# Shaping a Minibinder Against a Bacteroidota Glutathione Peroxidase

The target was a glutathione peroxidase from Bacteroidota, a member of an enzyme family that reduces peroxides. Its binding site consisted mostly of loops, where aromatic side chains lay among polar and charged ones.

Target sequence: MKNVLTLVLVALCTFVLQGQTSDNTIYSFKVRDLYGKVFDFASLKGKKVMIVNTASKCGLTPQYKSLEALYQKYKDKDFVIIGFPSNSFEQELSNEAQVAQFCQANYGVTFPMMEIITVKGEKMHPLYQFLTQKKLNMVTDSQVQWNFQKYLIGKNGMLEKVIPPKTLPDTPEILQWIEK

Starting minibinder, 93 residues: ERERRRRAKRRVREKGNMPTFKEFKELLKKHGFDLSGFTEEELKKFYSAYALFMLDDDEDEDEYMTRSLKKAGLSDEKIEAAKKTVKKILDSL

The two are predicted to dock like this:
């Protein structure tokens, strides 16, 4: 009797933590970076965040240059870019080590880059389930349309804007949003 | 015609109907495209050209696909087959 109740309580707590972002923010997520180290999204509290899904072999891959320039300009002003490489559109390299070398060698990327994830379809990573589903983010539904789609996250960890793949990360709209 | 295609492309984007690579291959077959004439790498290049074209309201289909697939190294014969099928897809939207 007591053992069954304890297992049920543990299962319920585990299930709630897995399936809920109870404060409608990004802060409950933990993701491994390209080097296997855990990145705790709670560390982003008080910062504006641009989340972007990336690829190394895409016609939009030159956007890494604009992303790095943007990051360098604002990294000391409560702003961070988080990159999520993805093979969901069949244009990424095979593993995290290759992605890390590509980003450094070709674009000198210094903003945090996470492990390769799925951003579209049945096996979508939980963070992208949050970003794309209004029932989770309480703002809007979306789907990732292609590589280099941006999600703009306010200082309170809530989704504010979805930016299409072909929109450069340093447009006046985005600059004004960062500086607001 | 150009305006109809612009609206069709916008609907695909807004409803989240941009295909995965697997769905794109099925879409090609549905419109009579013979996949066996193309390598997997050529199909991925075709997929990328199609997706980027669908993201852009103002691109001319014929000009964009020719330019993009020639840059990708496809033969003129393969480019013409690809363009014919994309036209069928757009007309079905």
């Amino acid at each position: 009797m007591k053992n069954v109740l304890t297992l049920v309580l543990v299962a319920l707590c585990t299930f709630v933590l897995q399936g809920q972002t109870s404060d409608n923010t990004i802060y409950s997520f933990k993701v491994r970076d390209l080097y296997g180290k855990v990145f705790d999204f709670a560390s982003l509290k008080g910062k504006k965040v641009m989340i972007v899904n990336t690829a190394s072999k895409c016609g939009l891959t030159p956007q890494y240059k604009s992303l790095e320039a943007l990051y360098q300009k604002y990294k000391d002003k409560d702003f961070v870019i988080i990159g999520f490489p993805s093979n969901s559109f069949e244009q990424e390299l095979s593993n995290e080590a290759q992605v890390a070398q590509f980003c450094q060698a070709n674009y000198g990327v210094t903003f945090p880059m996470m492990e390769i994830i799925t951003v579209k379809g049945e096996k979508m990573h939980p963070l992208y389930q949050f970003l794309t589903q209004k029932k989770l983010n309480m703002v809007t539904d979306s789907q990732v349309q292609w590589n280099f789609q941006k999600y703009l996250i306010g200082k309170n960890g809530m989704l504010e804007k979805v930016i299409p793949p072909k929109t450069l990360p340093d447009t006046p709209e985005i600059l004004q949003w960062i500086e607001k | 015609e150009r305006e109809r295609r612009r609206r069709a492309k916008r609907r695909v984007r807004e409803k989240g109907n941009m295909p995965t690579f697997k769905e794109f291959k099925e879409l090609l077959k549905k419109h009579g495209f013979d996949l066996s004439g193309f390598t997997e790498e050529e199909l991925k290049k075709f997929y990328s050209a199609y997706a980027l074209f669908m993201l852009d309201d103002d691109e001319d289909e014929d000009e964009y696909m020719t330019r993009s697939l020639k840059k990708a190294g496809l033969s003129d014969e393969k480019i013409e087959a690809a363009k014919k099928t994309v036209k069928k897809i757009l007309d079905s939207l």

All structures and binding outcomes described here were computed, and none was confirmed by experiment.

At the start, the binder approached mainly through helix 3. Its Tyr47, Ala51, Leu52 and Leu55 gathered around target Trp146, while its Lys44 and Asp56 formed salt bridges with target Glu90 and Lys166, respectively. Each round mutated the current lead, the best design so far, and was judged against it.

## The middle of helix 3 and the loop before helix 2

In round 1, S48L ranked far worse than the starting design. Binder Ser48, on helix 3, had formed a hydrogen bond with target Gln91, whereas the leucine variant could not be placed reliably on the target. A leucine side chain cannot make that bond, which suggests that this position needed a polar group.

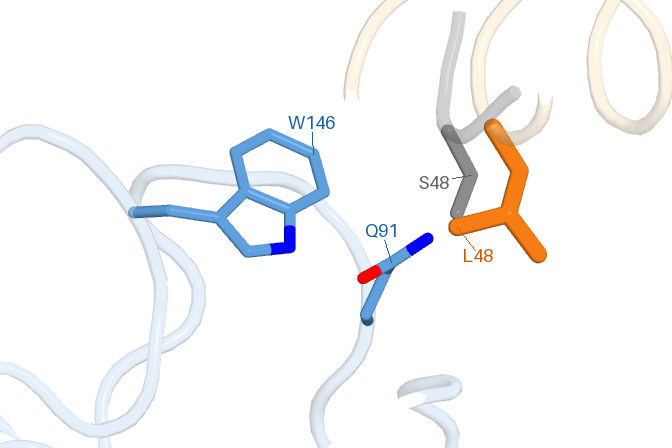
The S48L mutation near target Gln91 and Trp146, with the old side chain in gray, the new one in orange and target residues in blue. Each close-up shows one of several predicted models, with close polar atoms joined by dashes; only those that persist from model to model count as bonds in the text.

Round 2 tested Y47F, and computed binding fell sharply. Binder Tyr47 had rested against target Phe89 and Trp146, but without its hydroxyl no dependable complex emerged. Phenylalanine retains the ring, so those packing contacts alone did not explain the loss.

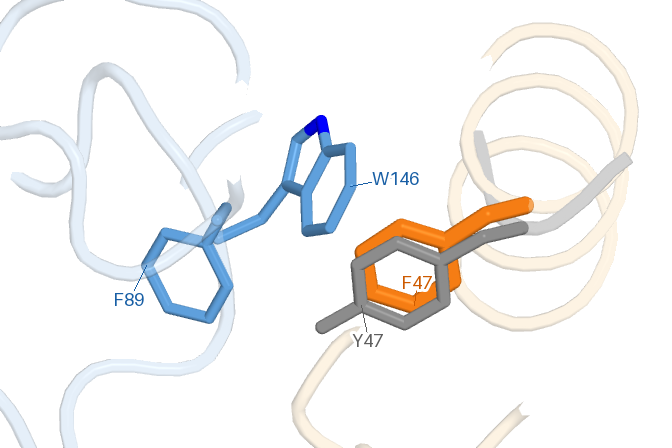
The Y47F mutation beside target Phe89 and Trp146.

Round 3 combined T20S with S48N and ranked better, becoming the current lead. In the binder's loop, Thr20 had made no lasting contact, while Ser20 lay against target Glu90 and hydrogen-bonded to it. Binder Asn48 kept the bond to target Gln91 and also reached the backbone of Gly59. Either mutation could have supplied the benefit.

Other contacts shifted too. Binder Met18 gained a backbone hydrogen bond to target Lys120 and packing against Trp146, and binder Arg13 exchanged its backbone bond to target Gln145 for packing. Binder Lys44 lost its salt bridge, and Tyr47 stopped packing against target Phe89.

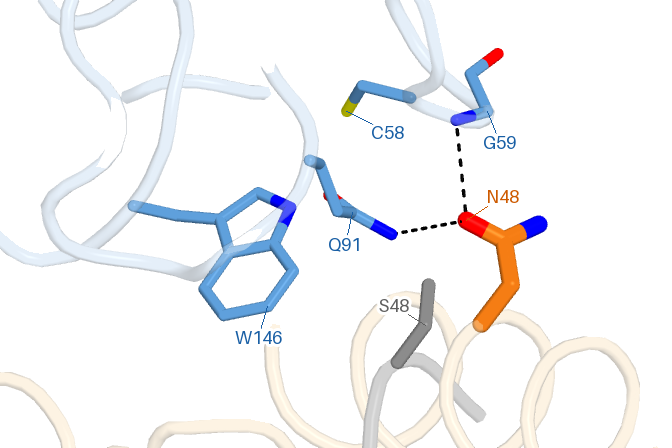
The S48N mutation with target Cys58, Gly59, Gln91 and Trp146.

## The surface around target Trp146

L55Y, in round 4, was predicted to weaken binding greatly. Binder Leu55, at the end of helix 3, had nestled against target Trp146, Pro165 and Lys166. The tyrosine variant had no trustworthy placement, perhaps because its long, rigid ring did not fit there.

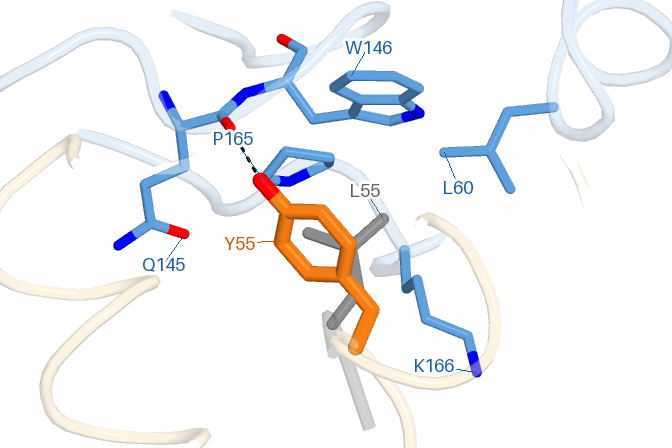
The L55Y mutation among target Leu60, Trp146, Pro165 and Lys166.

Round 5 paired M18Y with S20Y, and the calculation strongly disfavored the result. These binder loop positions had engaged target Lys120, Trp146 and Glu90, but with tyrosines the whole arrangement became uncertain. The rings may have crowded the loop, although neither mutation could be blamed individually.

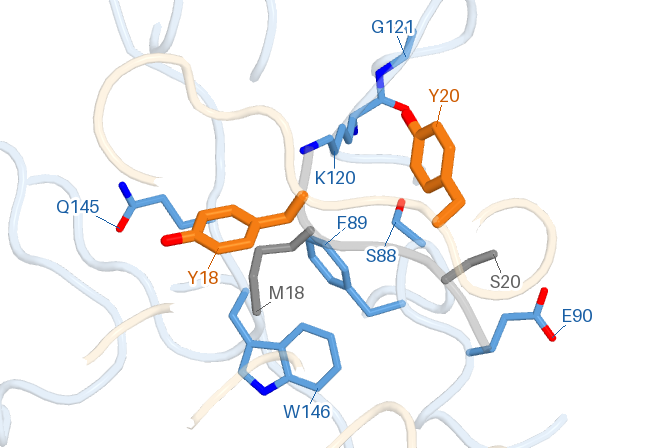
The M18Y and S20Y mutations near target Phe89, Glu90, Lys120 and Trp146.

With L55D in round 6, computed binding dropped steeply. No convincing complex remained to replace the leucine's packing against target Trp146, Pro165 and Lys166. Aspartate can pair with lysine, but it is short and costly to strip of water. Together with L55Y, this suggested a preference for a medium-sized nonpolar side chain.

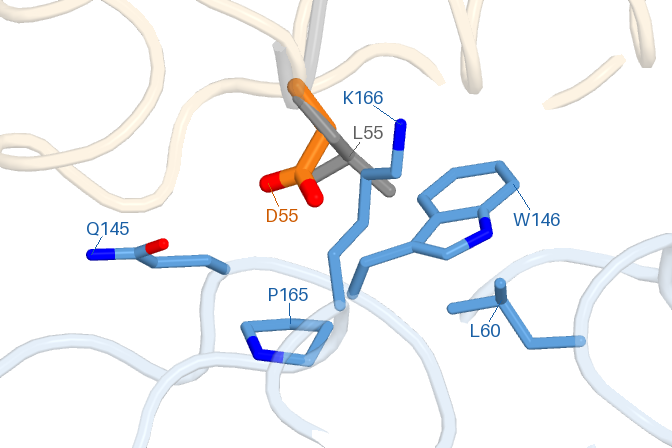
The L55D variant laid onto the earlier design's pose, near target Trp146, Pro165 and Lys166.

Round 7 introduced Y47Q, which ranked far worse. In the current lead, binder Tyr47 hydrogen-bonded to the backbone of target Phe89 and leaned on Gln91 and Trp146. The glutamine variant found no well-defined position, so in this version of the binder a flexible amide apparently could not replace tyrosine.

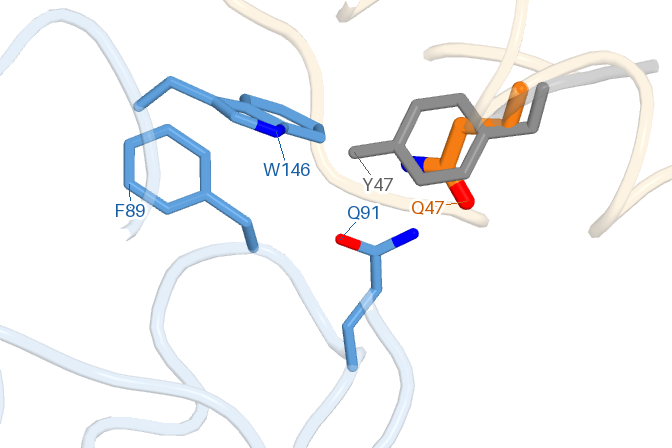
The Y47Q variant superimposed on the earlier design's pose, with target Phe89, Gln91 and Trp146.

In round 8, A51G was predicted to strengthen binding greatly, and it was carried forward. Binder Ala51, on helix 3, had pressed against target Trp146, whereas glycine only grazed it. Meanwhile, the backbone of binder Lys22, on helix 2, gained a hydrogen bond to target Glu90. Glycine usually costs a helix some stability, but removing the methyl group may have let the binder settle more comfortably around the tryptophan.

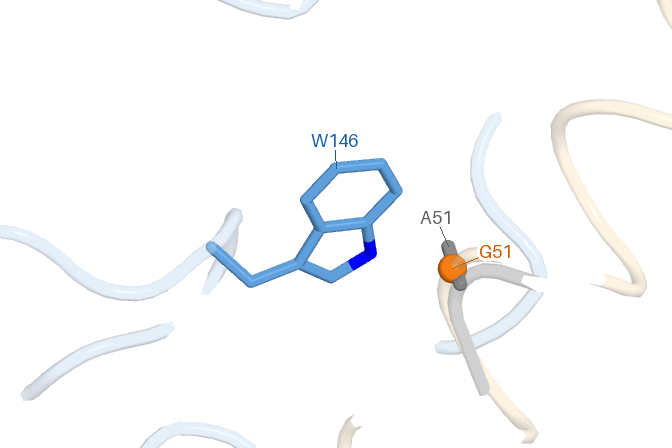
The A51G mutation facing target Trp146.

## Helix 3, from target Glu90 to Lys166

Round 9 made the mutation K44R, and computed binding went up, giving a new lead. Binder Lys44 had been sitting near target Lys57, another positive charge. Arg44 instead hydrogen-bonded to the backbone of target Glu90. Since the charge was unchanged, the gain probably came from arginine's longer reach and different hydrogen-bonding geometry.

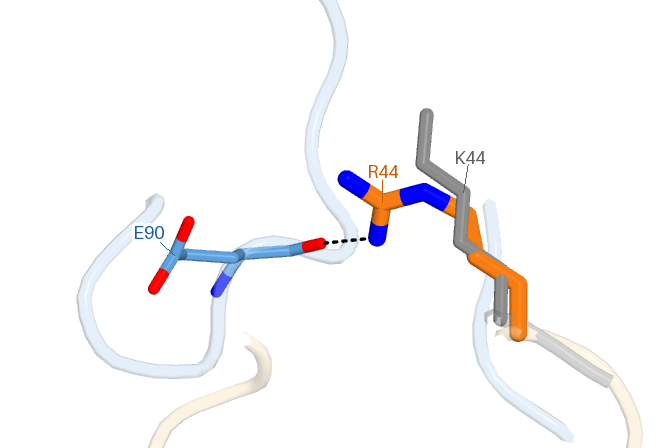
The K44R mutation beside target Glu90.

R44H and L55I, tested together in round 10, ranked worse. Binder His44 lost the bond to target Glu90 and found no stable partner. Binder Ile55 still met target Trp146 but no longer reached Pro165 or Lys166. Either loss could have mattered, and a new hydrogen bond from binder Arg13 to target Gln145 evidently did not compensate.

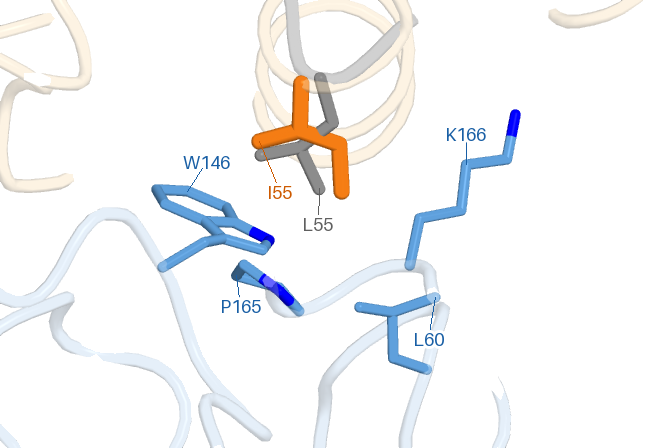
The L55I mutation with target Leu60, Trp146, Pro165 and Lys166.

In round 11, Y47R was heavily disfavored by the calculation. Arginine preserved the bond to the target Phe89 backbone and the contact with Trp146, while its other packing moved from Gln91 to Phe89. However, binder Ser20 and Arg44 lost their hydrogen bonds to target Glu90, and binder Asn48 lost its bond to target Gly59. The cost therefore seemed to lie in disturbing the surrounding network.

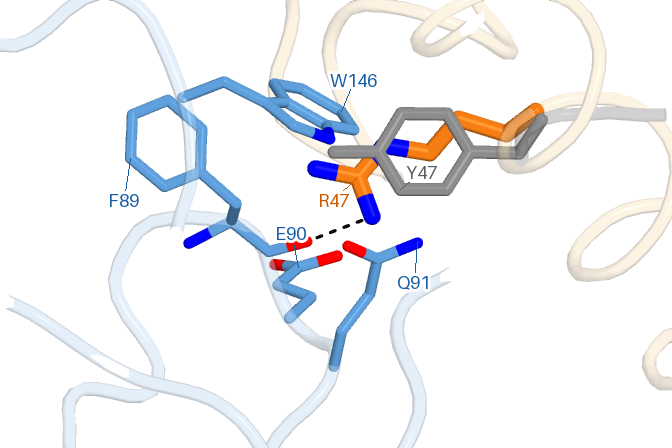
The Y47R mutation among target Phe89, Glu90, Gln91 and Trp146.

## Helices 1 and 2 and their neighbors

G16Y, in round 12, ranked far below the current lead. Binder Gly16, in the loop after helix 1, had hydrogen-bonded through its backbone to target Lys120. The variant could not be modelled on the target with confidence. Glycine may have allowed a backbone shape or a close approach unavailable to tyrosine.

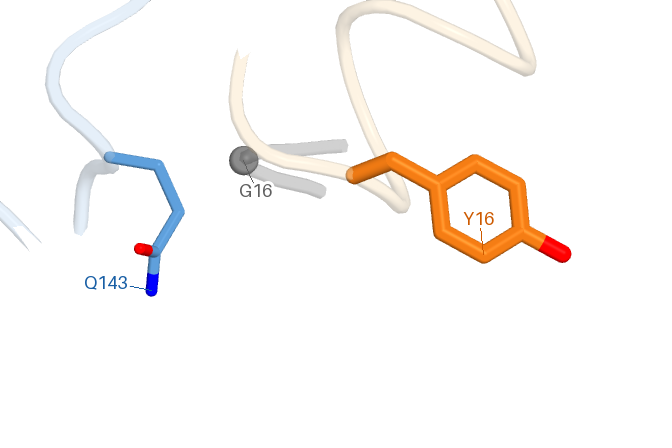
The G16Y variant overlaid on the earlier design's pose, near target Gln143.

Round 13 tested R13I, which was predicted to weaken binding. Both side chains at this helix 1 position packed against target Gln145, so the local contacts offered little explanation. Binder Arg44 now lay near target Lys57, possibly adding charge repulsion.

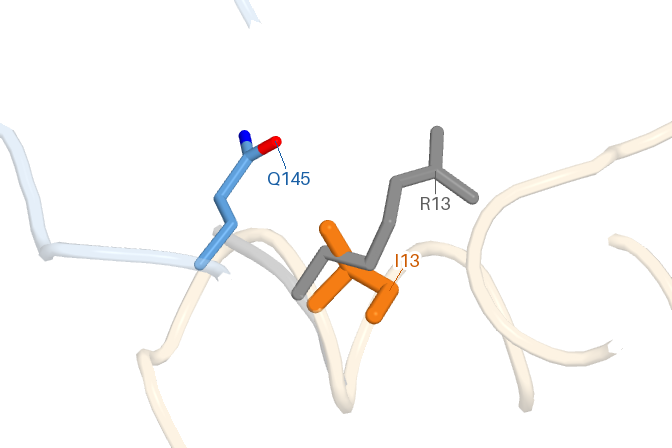
The R13I mutation next to target Gln145.

Round 14 combined F21Y with Y47Q and left computed binding about the same, so the current lead was retained. On helix 2, binder Tyr21 kept phenylalanine's packing against target Glu90 and added a backbone-to-backbone hydrogen bond with Phe89. Binder Gln47 preserved the tyrosine's contacts and added a hydrogen bond to target Gln91. Elsewhere, binder Ser20 touched target Phe89, and binder Arg44 approached target Lys57.

Y47Q alone had ranked far worse in round 7, so its effect appeared to depend on context. F21Y may have compensated, but the lead had also acquired A51G and K44R in the meantime.

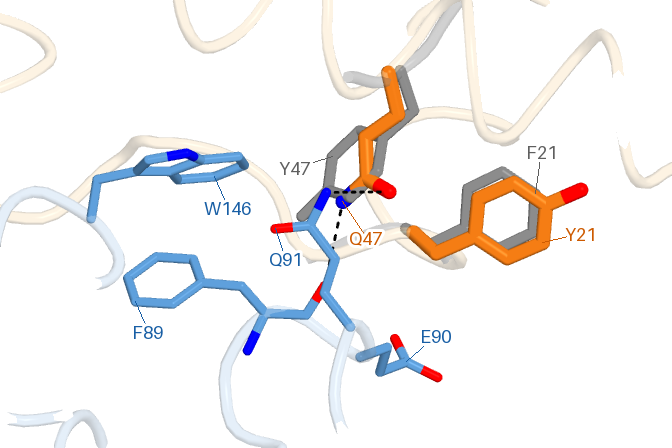
The F21Y and Y47Q mutations with target Phe89, Glu90, Gln91 and Trp146.

With R13Q and M18W in round 15, computed binding went far down. Binder Arg13 had contacted target Gln145, and binder Met18 had engaged target Lys120 and Trp146, but the variant yielded no reliable complex. As in round 5, an aromatic ring at position 18 may have been too bulky, though it was never tested alone.

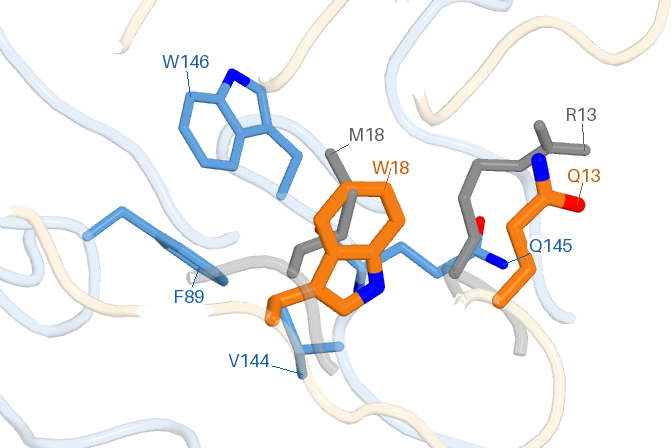
The R13Q and M18W mutations near target Phe89, Val144, Gln145 and Trp146.

## The whole interface

The best design was the lead from round 9, carrying T20S, K44R, S48N and A51G. It ranked far better than the start, and its interface was predicted with confidence.

Final sequence: ERERRRRAKRRVREKGNMPSFKEFKELLKKHGFDLSGFTEEELRKFYNAYGLFMLDDDEDEDEYMTRSLKKAGLSDEKIEAAKKTVKKILDSL

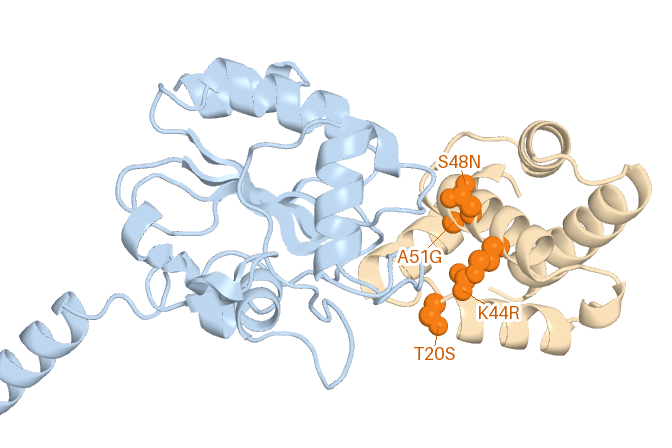
The final complex, with the target in pale blue, the binder in pale orange and the side chains that differ from the start as orange spheres.

Around target Trp146, the predictions favored close packing without crowding: glycine at binder position 51, leucine at 55 and methionine at 18. Tyrosine was the most dependable choice at 47, with glutamine tolerated in only one combination. Binder Leu52 covered target Gly59 and Leu60, and binder Asp56 paired with target Lys166, although neither was varied.

Along the target's polar loops, the predictions favored well-placed hydrogen-bond donors. Binder Ser20 and Arg44 served target Glu90, supported by binder Phe21 and Lys22, while binder Asn48 reached target Gly59. The backbones of binder Gly16 and Met18 held target Lys120, and binder Arg13 rested against target Gln145.

The calculations argued against bulky aromatics in the binder's loop at positions 16 to 20, leucine at 48, isoleucine at 13, phenylalanine or arginine at 47, and tyrosine or aspartate at 55.